# Editing a nanobody against an Arcobacteraceae protein

The target is a dinitrogenase iron-molybdenum cofactor biosynthesis domain-containing protein from Arcobacteraceae.

Target sequence, possibly a single domain of the protein: MRIVFPTVENLSYMSEVASSVKDANYFTVLNLSGQTISSVEMLENRNEDIVKLFKKNSFNALVTADTTGLPVEDLKKVGVSIFKEKNRKKVLALYSDFVQDKLTKI

Starting nanobody (VHH), numbered sequentially along the chain: EVQLVESGGGLVQPGGSLTLSCAASGSTFIPFVMAWYRQAPGKKRELVAGIFLSGKTGYADSVKGRFTISRDNAKNSVYLQMNSLRAEDTAVYYCAVEYLRGGYREHWGQGTLVTVSS

Modelled complex:
């Protein structure tokens, strides 16, 4: 399972989620085996077509502070689950919220 | 209750070296992340280096090649070897830990002053 966080910084688990996908410099990607983190990756955000990007990389979930202007329905059609947490937290904190089922699913 | 004890700060000449140490106590879990941050007067606190439970590390661009982070999980301790120190490295350095097991928790030390001056 591949979970994506739009982040300001390229600091792995310590990265803070950006205020929106548009404002993110990077995508921080957690690869999960079950609920356990197996690896972390980074992609530079070039503000390309997000639906194509997520499909190309087989991303399964997006955790974001803001969904305004996102093609939510198109992302869902390609198998992406979308989670919202308005408070900008570090990736590791959001991962903990995710595995505890504390995030709002859109 | 988790406590962080920092040591190793001081006054050093440009080009010199220091080693910072930080020990975490008060939890039976091993921190997932151990990190060093710094804050210079009038500036925002910034990440210097982090080390994960896996042993993987991350560094701010400004310190790459000069600073080395390490951890000793048996002692719940994190270290920062600082070489080739510059005046711009002058700051209060803070130890921070993030626990994942037993619930997400973040804790900070009180800071140790590093002054790089001739």
């Amino acid at each position: 399972m591949r979970i994506v966080f739009p982040t300001v910084e390229n600091l792995s688990y310590m990265s803070e989620v950006a205020s929106s996908v548009k404002d993110a410099n990077y995508f921080t990607v957690l690869n999960l085996s079950g609920q356990t983190i197996s690896s972390v990756e980074m992609l530079e955000n070039r503000n390309e077509d997000i639906v194509k990007l997520f499909k190309k990389n087989s991303f399964n979930a997006l955790v974001t502070a803001d969904t305004t202007g996102l093609p939510v329905e198109d992302l869902k059609k390609v198998g992406v689950s979308i989670f919202k947490e308005k408070n900008r937290k570090k990736v590791l904190a959001l991962y903990s919220d995710f595995v505890q089922d504390k995030l709002t699913k859109i | 209750e988790v406590q962080l004890v920092e040591s190793g700060g001081g006054l050093v000449q440009p080009g010199g070296s220091l080693t910072l140490s930080c020990a975490a106590s008060g939890s039976t879990f091993i921190p997932f992340v151990m990190a060093w941050y710094r804050q210079a007067p009038g500036k925002k606190r910034e990440l210097v280096a982090g080390i994960f439970l896996s042993g993987k590390t991350g560094y701010a661009d400004s310190v790459k090649g000069r600073f080395t982070i390490s951890r000793d999980n048996a002692k719940n301790s994190v270290y920062l070897q600082m070489n080739s120190l510059r005046a711009e490295d002058t700051a209060v350095y803070y130890c921070a830990v993030e626990y994942l097991r037993g619930g997400y928790r973040e804790h900070w030390g009180q800071g140790t002053l590093v002054t790089v001056s001739s």

All structures and outcomes described here are computed predictions, and none has been measured in an experiment.

## CDR1 and CDR3 around target L92

The first mutant carries F32R, which replaces an aromatic ring in the binder's CDR1 with a long, positively charged side chain. In the starting design, which serves as the reference, F32 rests against target Y13 and L92. In the F32R mutant, predicted recognition of the target is poorer than in the reference. No reliable bound arrangement emerges, so the arginine's contacts are unknown. A charged group is probably a poor partner for this largely nonpolar patch.

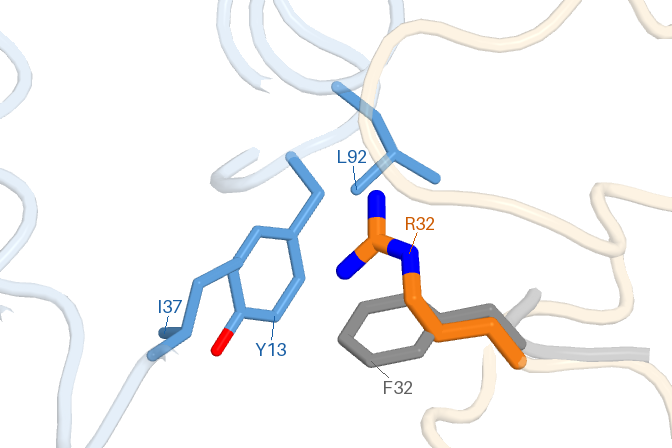
F32R overlaid on the reference pose near target Y13, I37 and L92, with the old side chain in gray, the new one in orange and target residues in blue. Throughout, dashed lines are the polar contacts of just the one model drawn; only those that persist from model to model count as bonds in the text.

Y104V puts a short, branched side chain in CDR3, where the tyrosine lies against the target's helical residues L92 and A93. Predicted affinity after Y104V is greatly reduced. The mutant cannot be placed on the target with confidence. Valine keeps some hydrophobic character, but that alone does not appear to replace what tyrosine supplies.

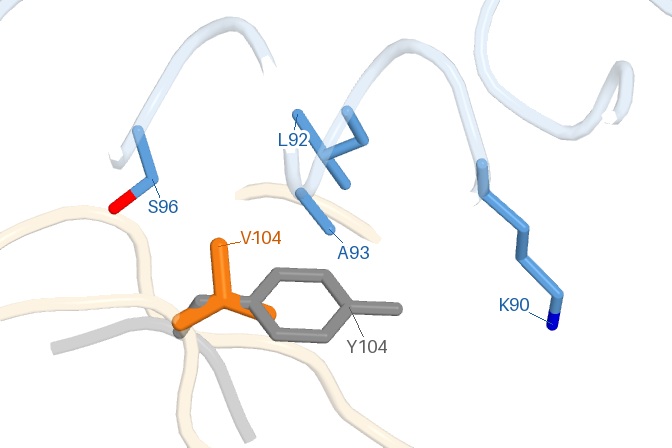
Y104V beside target K90, L92, A93 and S96.

F32Y adds a hydroxyl to the CDR1 ring that touches target Y13 and L92. The sequence containing F32Y is predicted to bind much more loosely than the reference. Its position on the target is uncertain. One possible reason is that the site has neither room nor a hydrogen-bond partner for a polar tip on the ring. This conservative-looking edit fares worse than arginine does.

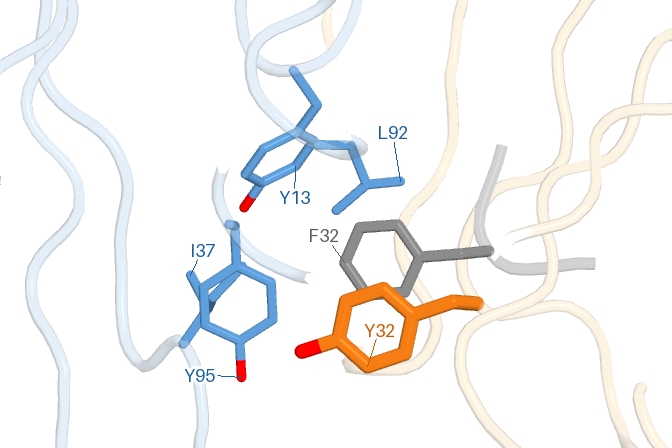
F32Y among target Y13, I37, L92 and Y95.

L100S exchanges a CDR3 leucine, in contact with target L92 and Y95, for a small polar residue. Modelled recognition in this mutant is poorer than in the reference. There is no dependable structure of the complex to inspect, but serine would probably leave bare the nonpolar helix surface that leucine covers.

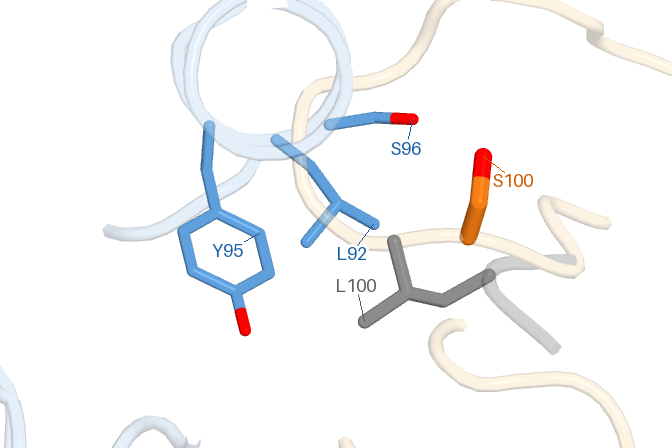
L100S overlaid on the reference pose, with target L92, Y95 and S96.

Y104F removes only the hydroxyl from binder Y104, keeping an aromatic ring at the position next to target L92 and A93. Computed affinity after Y104F is sharply reduced, and the way the mutant sits on the target is unresolved. Both valine and phenylalanine lack the hydroxyl, which suggests that it matters. The reference shows no hydrogen bond from it to the target, however, so the contacts do not explain the loss.

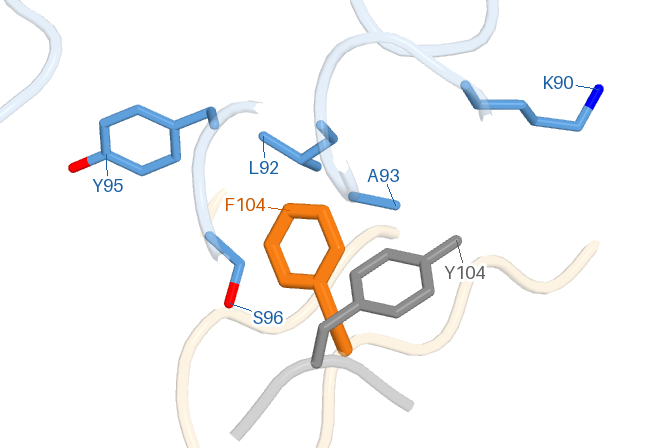
Y104F with target K90, L92, A93, Y95 and S96.

## CDR3 between target M14 and the helix

E98A shortens a CDR3 glutamate to alanine and removes its negative charge. In the reference, the glutamate lies against target L92. The sequence containing E98A is predicted to bind much more tightly, and it becomes the new reference.

A98 only grazes target M14 and L92, and the binder shifts on the target. Binder F32 leaves target Y13 and picks up I37 and Y95, while binder V33 moves from target M14 to Y13. The hydrogen bond from binder Y37 to target K90 is lost. Since alanine makes so little contact itself, the gain probably comes from removing a bulky, charged group from nonpolar surroundings and letting its neighbours settle differently. Subsequent mutants all start from a design with A98.

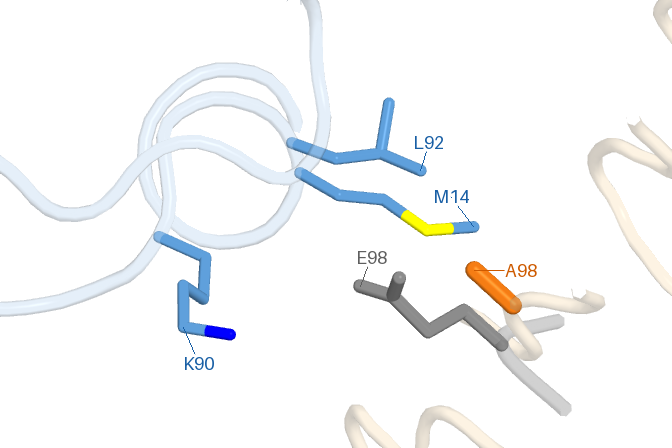
E98A near target M14, K90 and L92.

A96I enlarges a binder alanine at the base of CDR3 that touches target M14. In the A96I mutant, predicted recognition is far poorer than in the reference. No trustworthy placement is found for it. Isoleucine is chemically a reasonable partner for methionine, so the likely problem is space: a branched side chain may not fit where a methyl group already reaches the target.

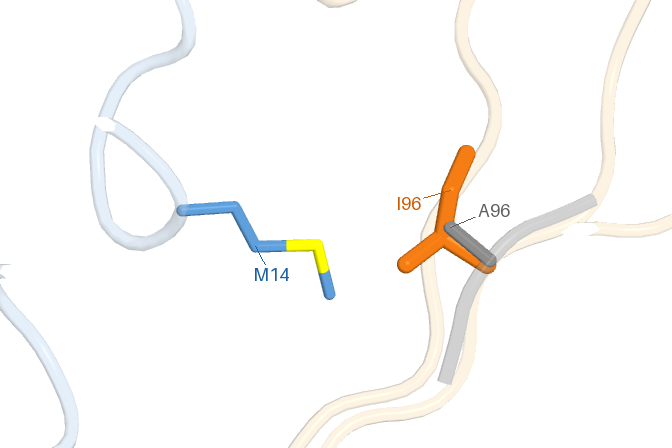
A96I overlaid on the reference pose beside target M14.

L100P places proline in CDR3, at a leucine that now touches target L92, Y95 and S96. Expected affinity after L100P is greatly reduced. The complex is too uncertain to assign new contacts. Like serine, proline lacks leucine's nonpolar reach, and its restricted backbone may also bend the loop away from the helix.

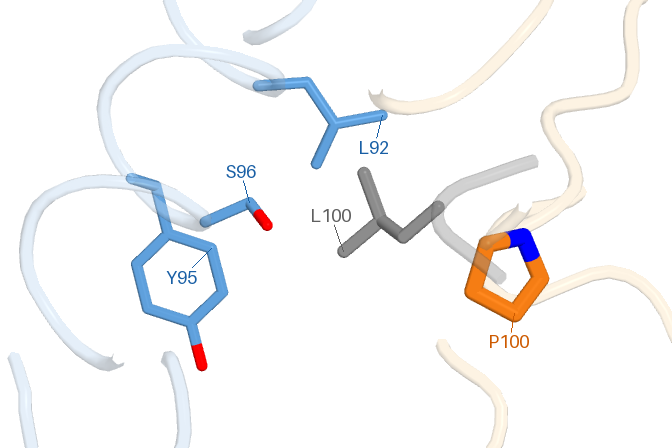
L100P facing target L92, Y95 and S96.

## CDR2 and the target strand

K56V swaps a flexible, charged lysine in CDR2 for a compact valine. The lysine makes only glancing contact with target I37. The sequence containing K56V is predicted to bind more tightly, so the reference now carries both E98A and K56V. V56 sits against target S38, on the same strand as I37. A short, branched side chain may fit this surface more snugly and lose less freedom of motion on binding, though removal of the charge could also contribute.

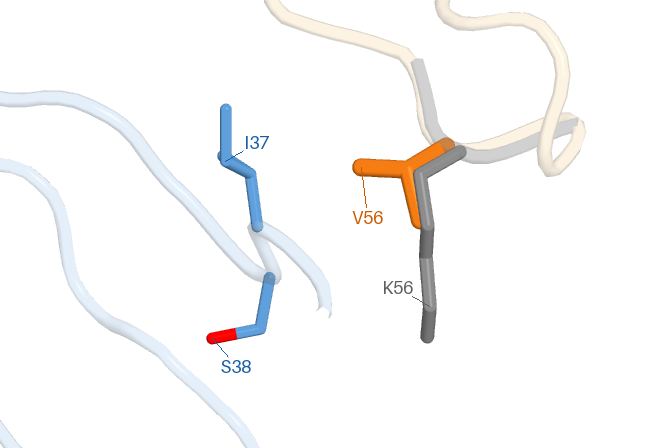
K56V next to target I37 and S38.

F52V makes another CDR2 position a valine, this time replacing a ring that spans target Y13, I37 and V40. In the F52V mutant, computed recognition is poorer than in the reference. V52 reaches only target Y13. Elsewhere, binder V33 gains contact with target L92, and binder L47 loses target Y13. Valine seems too short to bridge the target's loop and strand as the ring does.

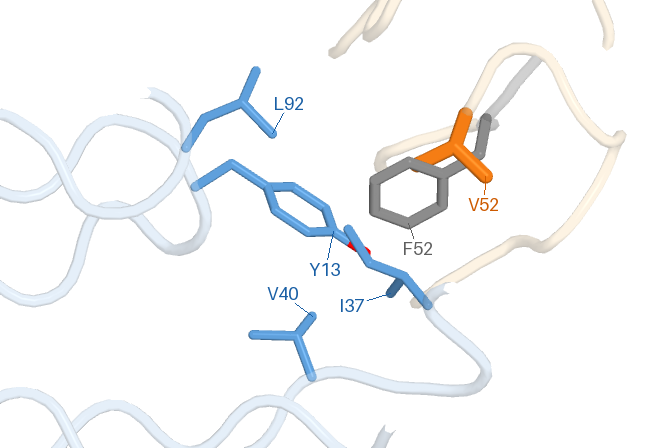
F52V with target Y13, I37, V40 and L92.

## Around target Y13, M14 and I37

A35H introduces an imidazole ring at the end of CDR1, where the alanine just brushes target Y13. Predicted affinity after A35H is much reduced. H35 forms a hydrogen bond to target Y13 and presses against both Y13 and M14, and binder E106 also comes to touch M14. Meanwhile, binder A96 loses target M14, and binder Y104 loses target K90. The histidine probably crowds a close-fitting region, making its own contacts at the expense of a better arrangement around it.

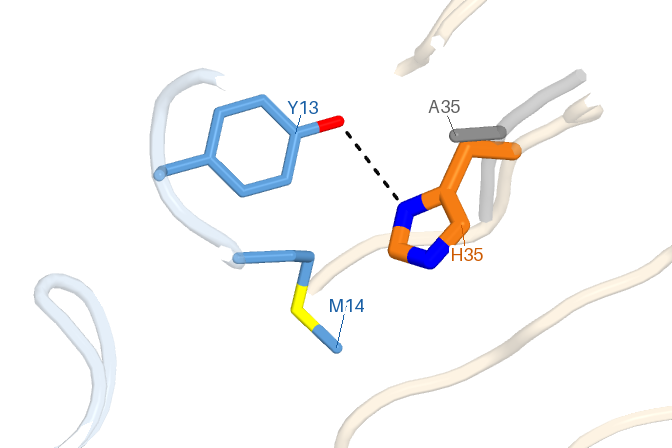
A35H beside target Y13 and M14.

F52Y adds a hydroxyl to the CDR2 ring lying across target Y13, I37 and V40. The sequence containing F52Y is modelled as binding far more loosely than the reference. Y52 keeps target Y13 and I37 but no longer touches V40. That modest change in contacts hardly accounts for so large a drop. The hydroxyl may lengthen the ring beyond the available space, or be costly to strip of water.

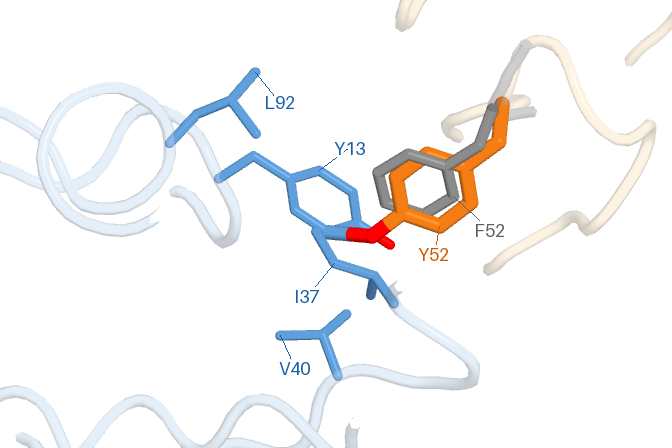
F52Y among target Y13, I37, V40 and L92.

F32P puts proline in CDR1, where the phenylalanine of the current reference meets target I37, L92 and Y95. Predicted recognition in this mutant falls far below that of the reference. No bound orientation can be assigned with confidence. Proline removes the aromatic surface and may also distort the loop. Together with the arginine and tyrosine mutants of the starting design, this suggests a preference for a large, wholly nonpolar side chain here.

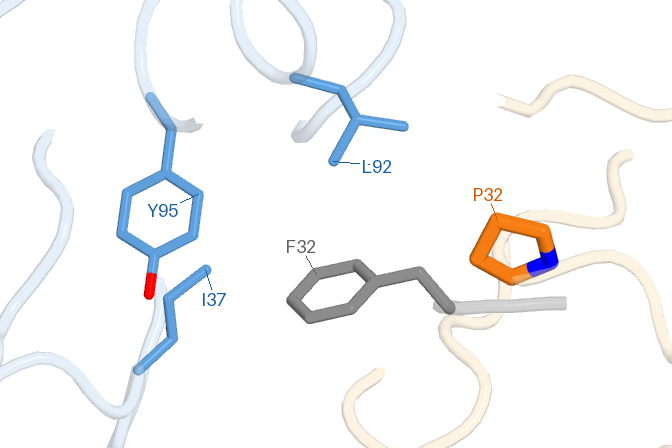
F32P near target I37, L92 and Y95.

A98F installs a large hydrophobic ring at the CDR3 alanine that lightly touches target M14 and L92. Modelled affinity after A98F is greatly reduced. F98 makes fuller contact with both residues, and binder V33 gains target L92. However, binder A96 and W108 both lose target M14, and binder Y104 loses target K90. The ring probably acts as a wedge. Alanine outperforms both glutamate and phenylalanine, so small size appears to matter here, beyond the absence of charge.

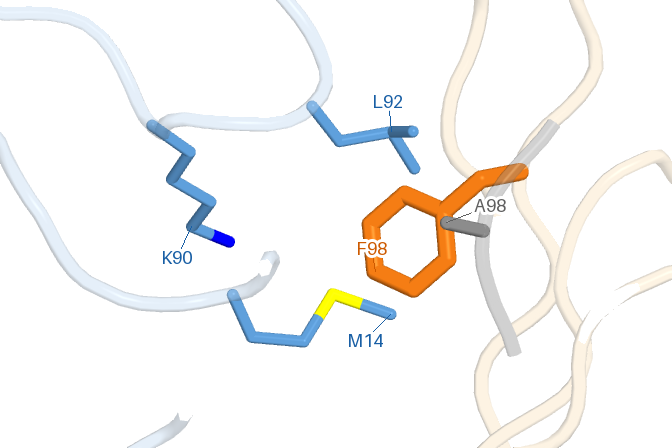
A98F with target M14, K90 and L92.

F52W enlarges the CDR2 aromatic residue that contacts target Y13, I37 and V40. The sequence containing F52W is expected to bind much more loosely than the reference. W52 keeps target Y13 and I37 and reaches L92, but gives up V40. Binder F32 loses target I37, and binder L47 loses target Y13. The indole seems to displace its neighbours. All three replacements at position 52 lose V40, and the two larger ones fare worse than valine, which points to a site closely sized for phenylalanine.

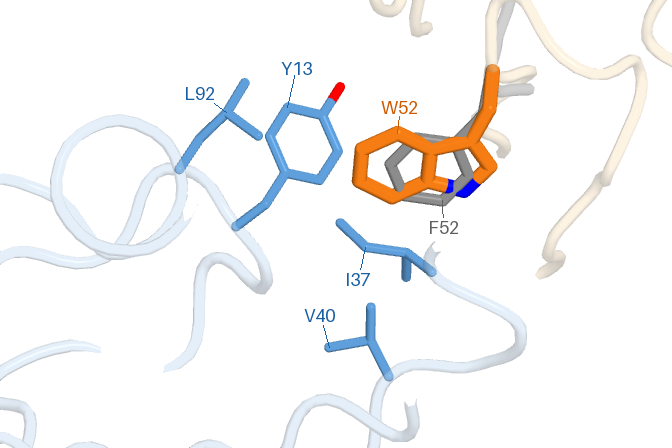
F52W beside target Y13, I37, V40 and L92.

## CDR3 at target Y95 and S96

L100N replaces the CDR3 leucine with a polar amide of similar size. In the current reference, the leucine lies against target Y95 and S96. In the L100N mutant, predicted recognition is far poorer than in the reference.

N100 makes a hydrogen bond to target S96 but loses the leucine's packing. Binder V33 gains target L92, and binder L47 gains target L11. Against this, binder F32 loses target I37, binder R45 loses target L11, and the hydrogen bond from binder Y37 to the L11 backbone disappears. The new polar contact apparently cannot make up for the lost hydrophobic cover, in keeping with the serine and proline mutants.

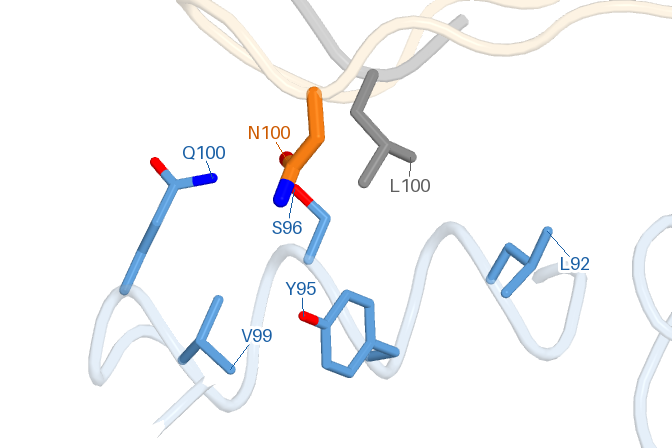
Binder edit L100N with target L92, Y95, S96, V99 and Q100.

## The whole interface

The best design carries E98A and K56V. It is predicted to bind far better than the starting nanobody, and its interface is modelled with confidence.

Final sequence: EVQLVESGGGLVQPGGSLTLSCAASGSTFIPFVMAWYRQAPGKKRELVAGIFLSGVTGYADSVKGRFTISRDNAKNSVYLQMNSLRAEDTAVYYCAVAYLRGGYREHWGQGTLVTVSS

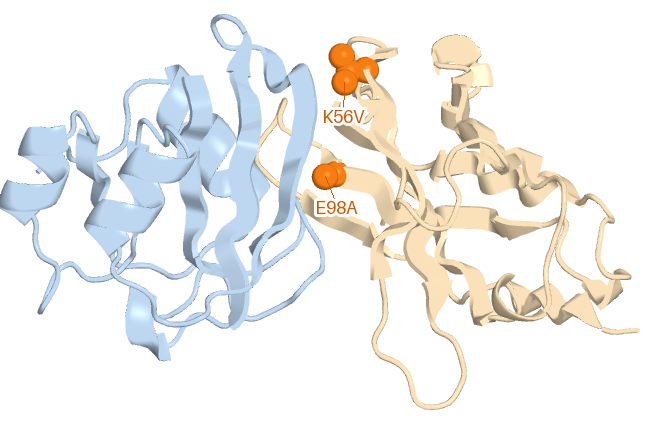
The final complex, with the target in pale blue, the binder in pale orange and the side chains changed by E98A and K56V as orange spheres.

The predictions favor a closely fitted, mostly nonpolar surface over the target's L11 to M14 loop, its I37 to V40 strand and the helix around L92. Binder F32 links the strand to the helix, and binder F52 links the loop to the strand, with phenylalanine preferred over every alternative tried at either position. Along the helix, the predictions favor leucine at binder position 100, against target Y95 and S96, and tyrosine with its hydroxyl at 104, against target K90, L92 and A93. At binder position 56, compact valine is preferred to lysine beside target S38.

Near target Y13 and M14, the predictions favor small side chains, with alanine at binder positions 35, 96 and 98. Binder V33 and framework residues Y37, R45, L47 and W108 also cover the target loop, with Y37 hydrogen-bonded to the backbone of target L11, while binder E106 forms a salt bridge with target K90. No mutant tests these supporting residues, so their individual importance is unknown.

The edits to avoid, by these predictions, are added bulk at the three alanines, charged or polar groups at binder positions 32, 52 and 100, a smaller or larger side chain at 52, and proline at 32 or 100. A new hydrogen bond or a fuller local contact is not favored when it comes with the loss of the surrounding packing.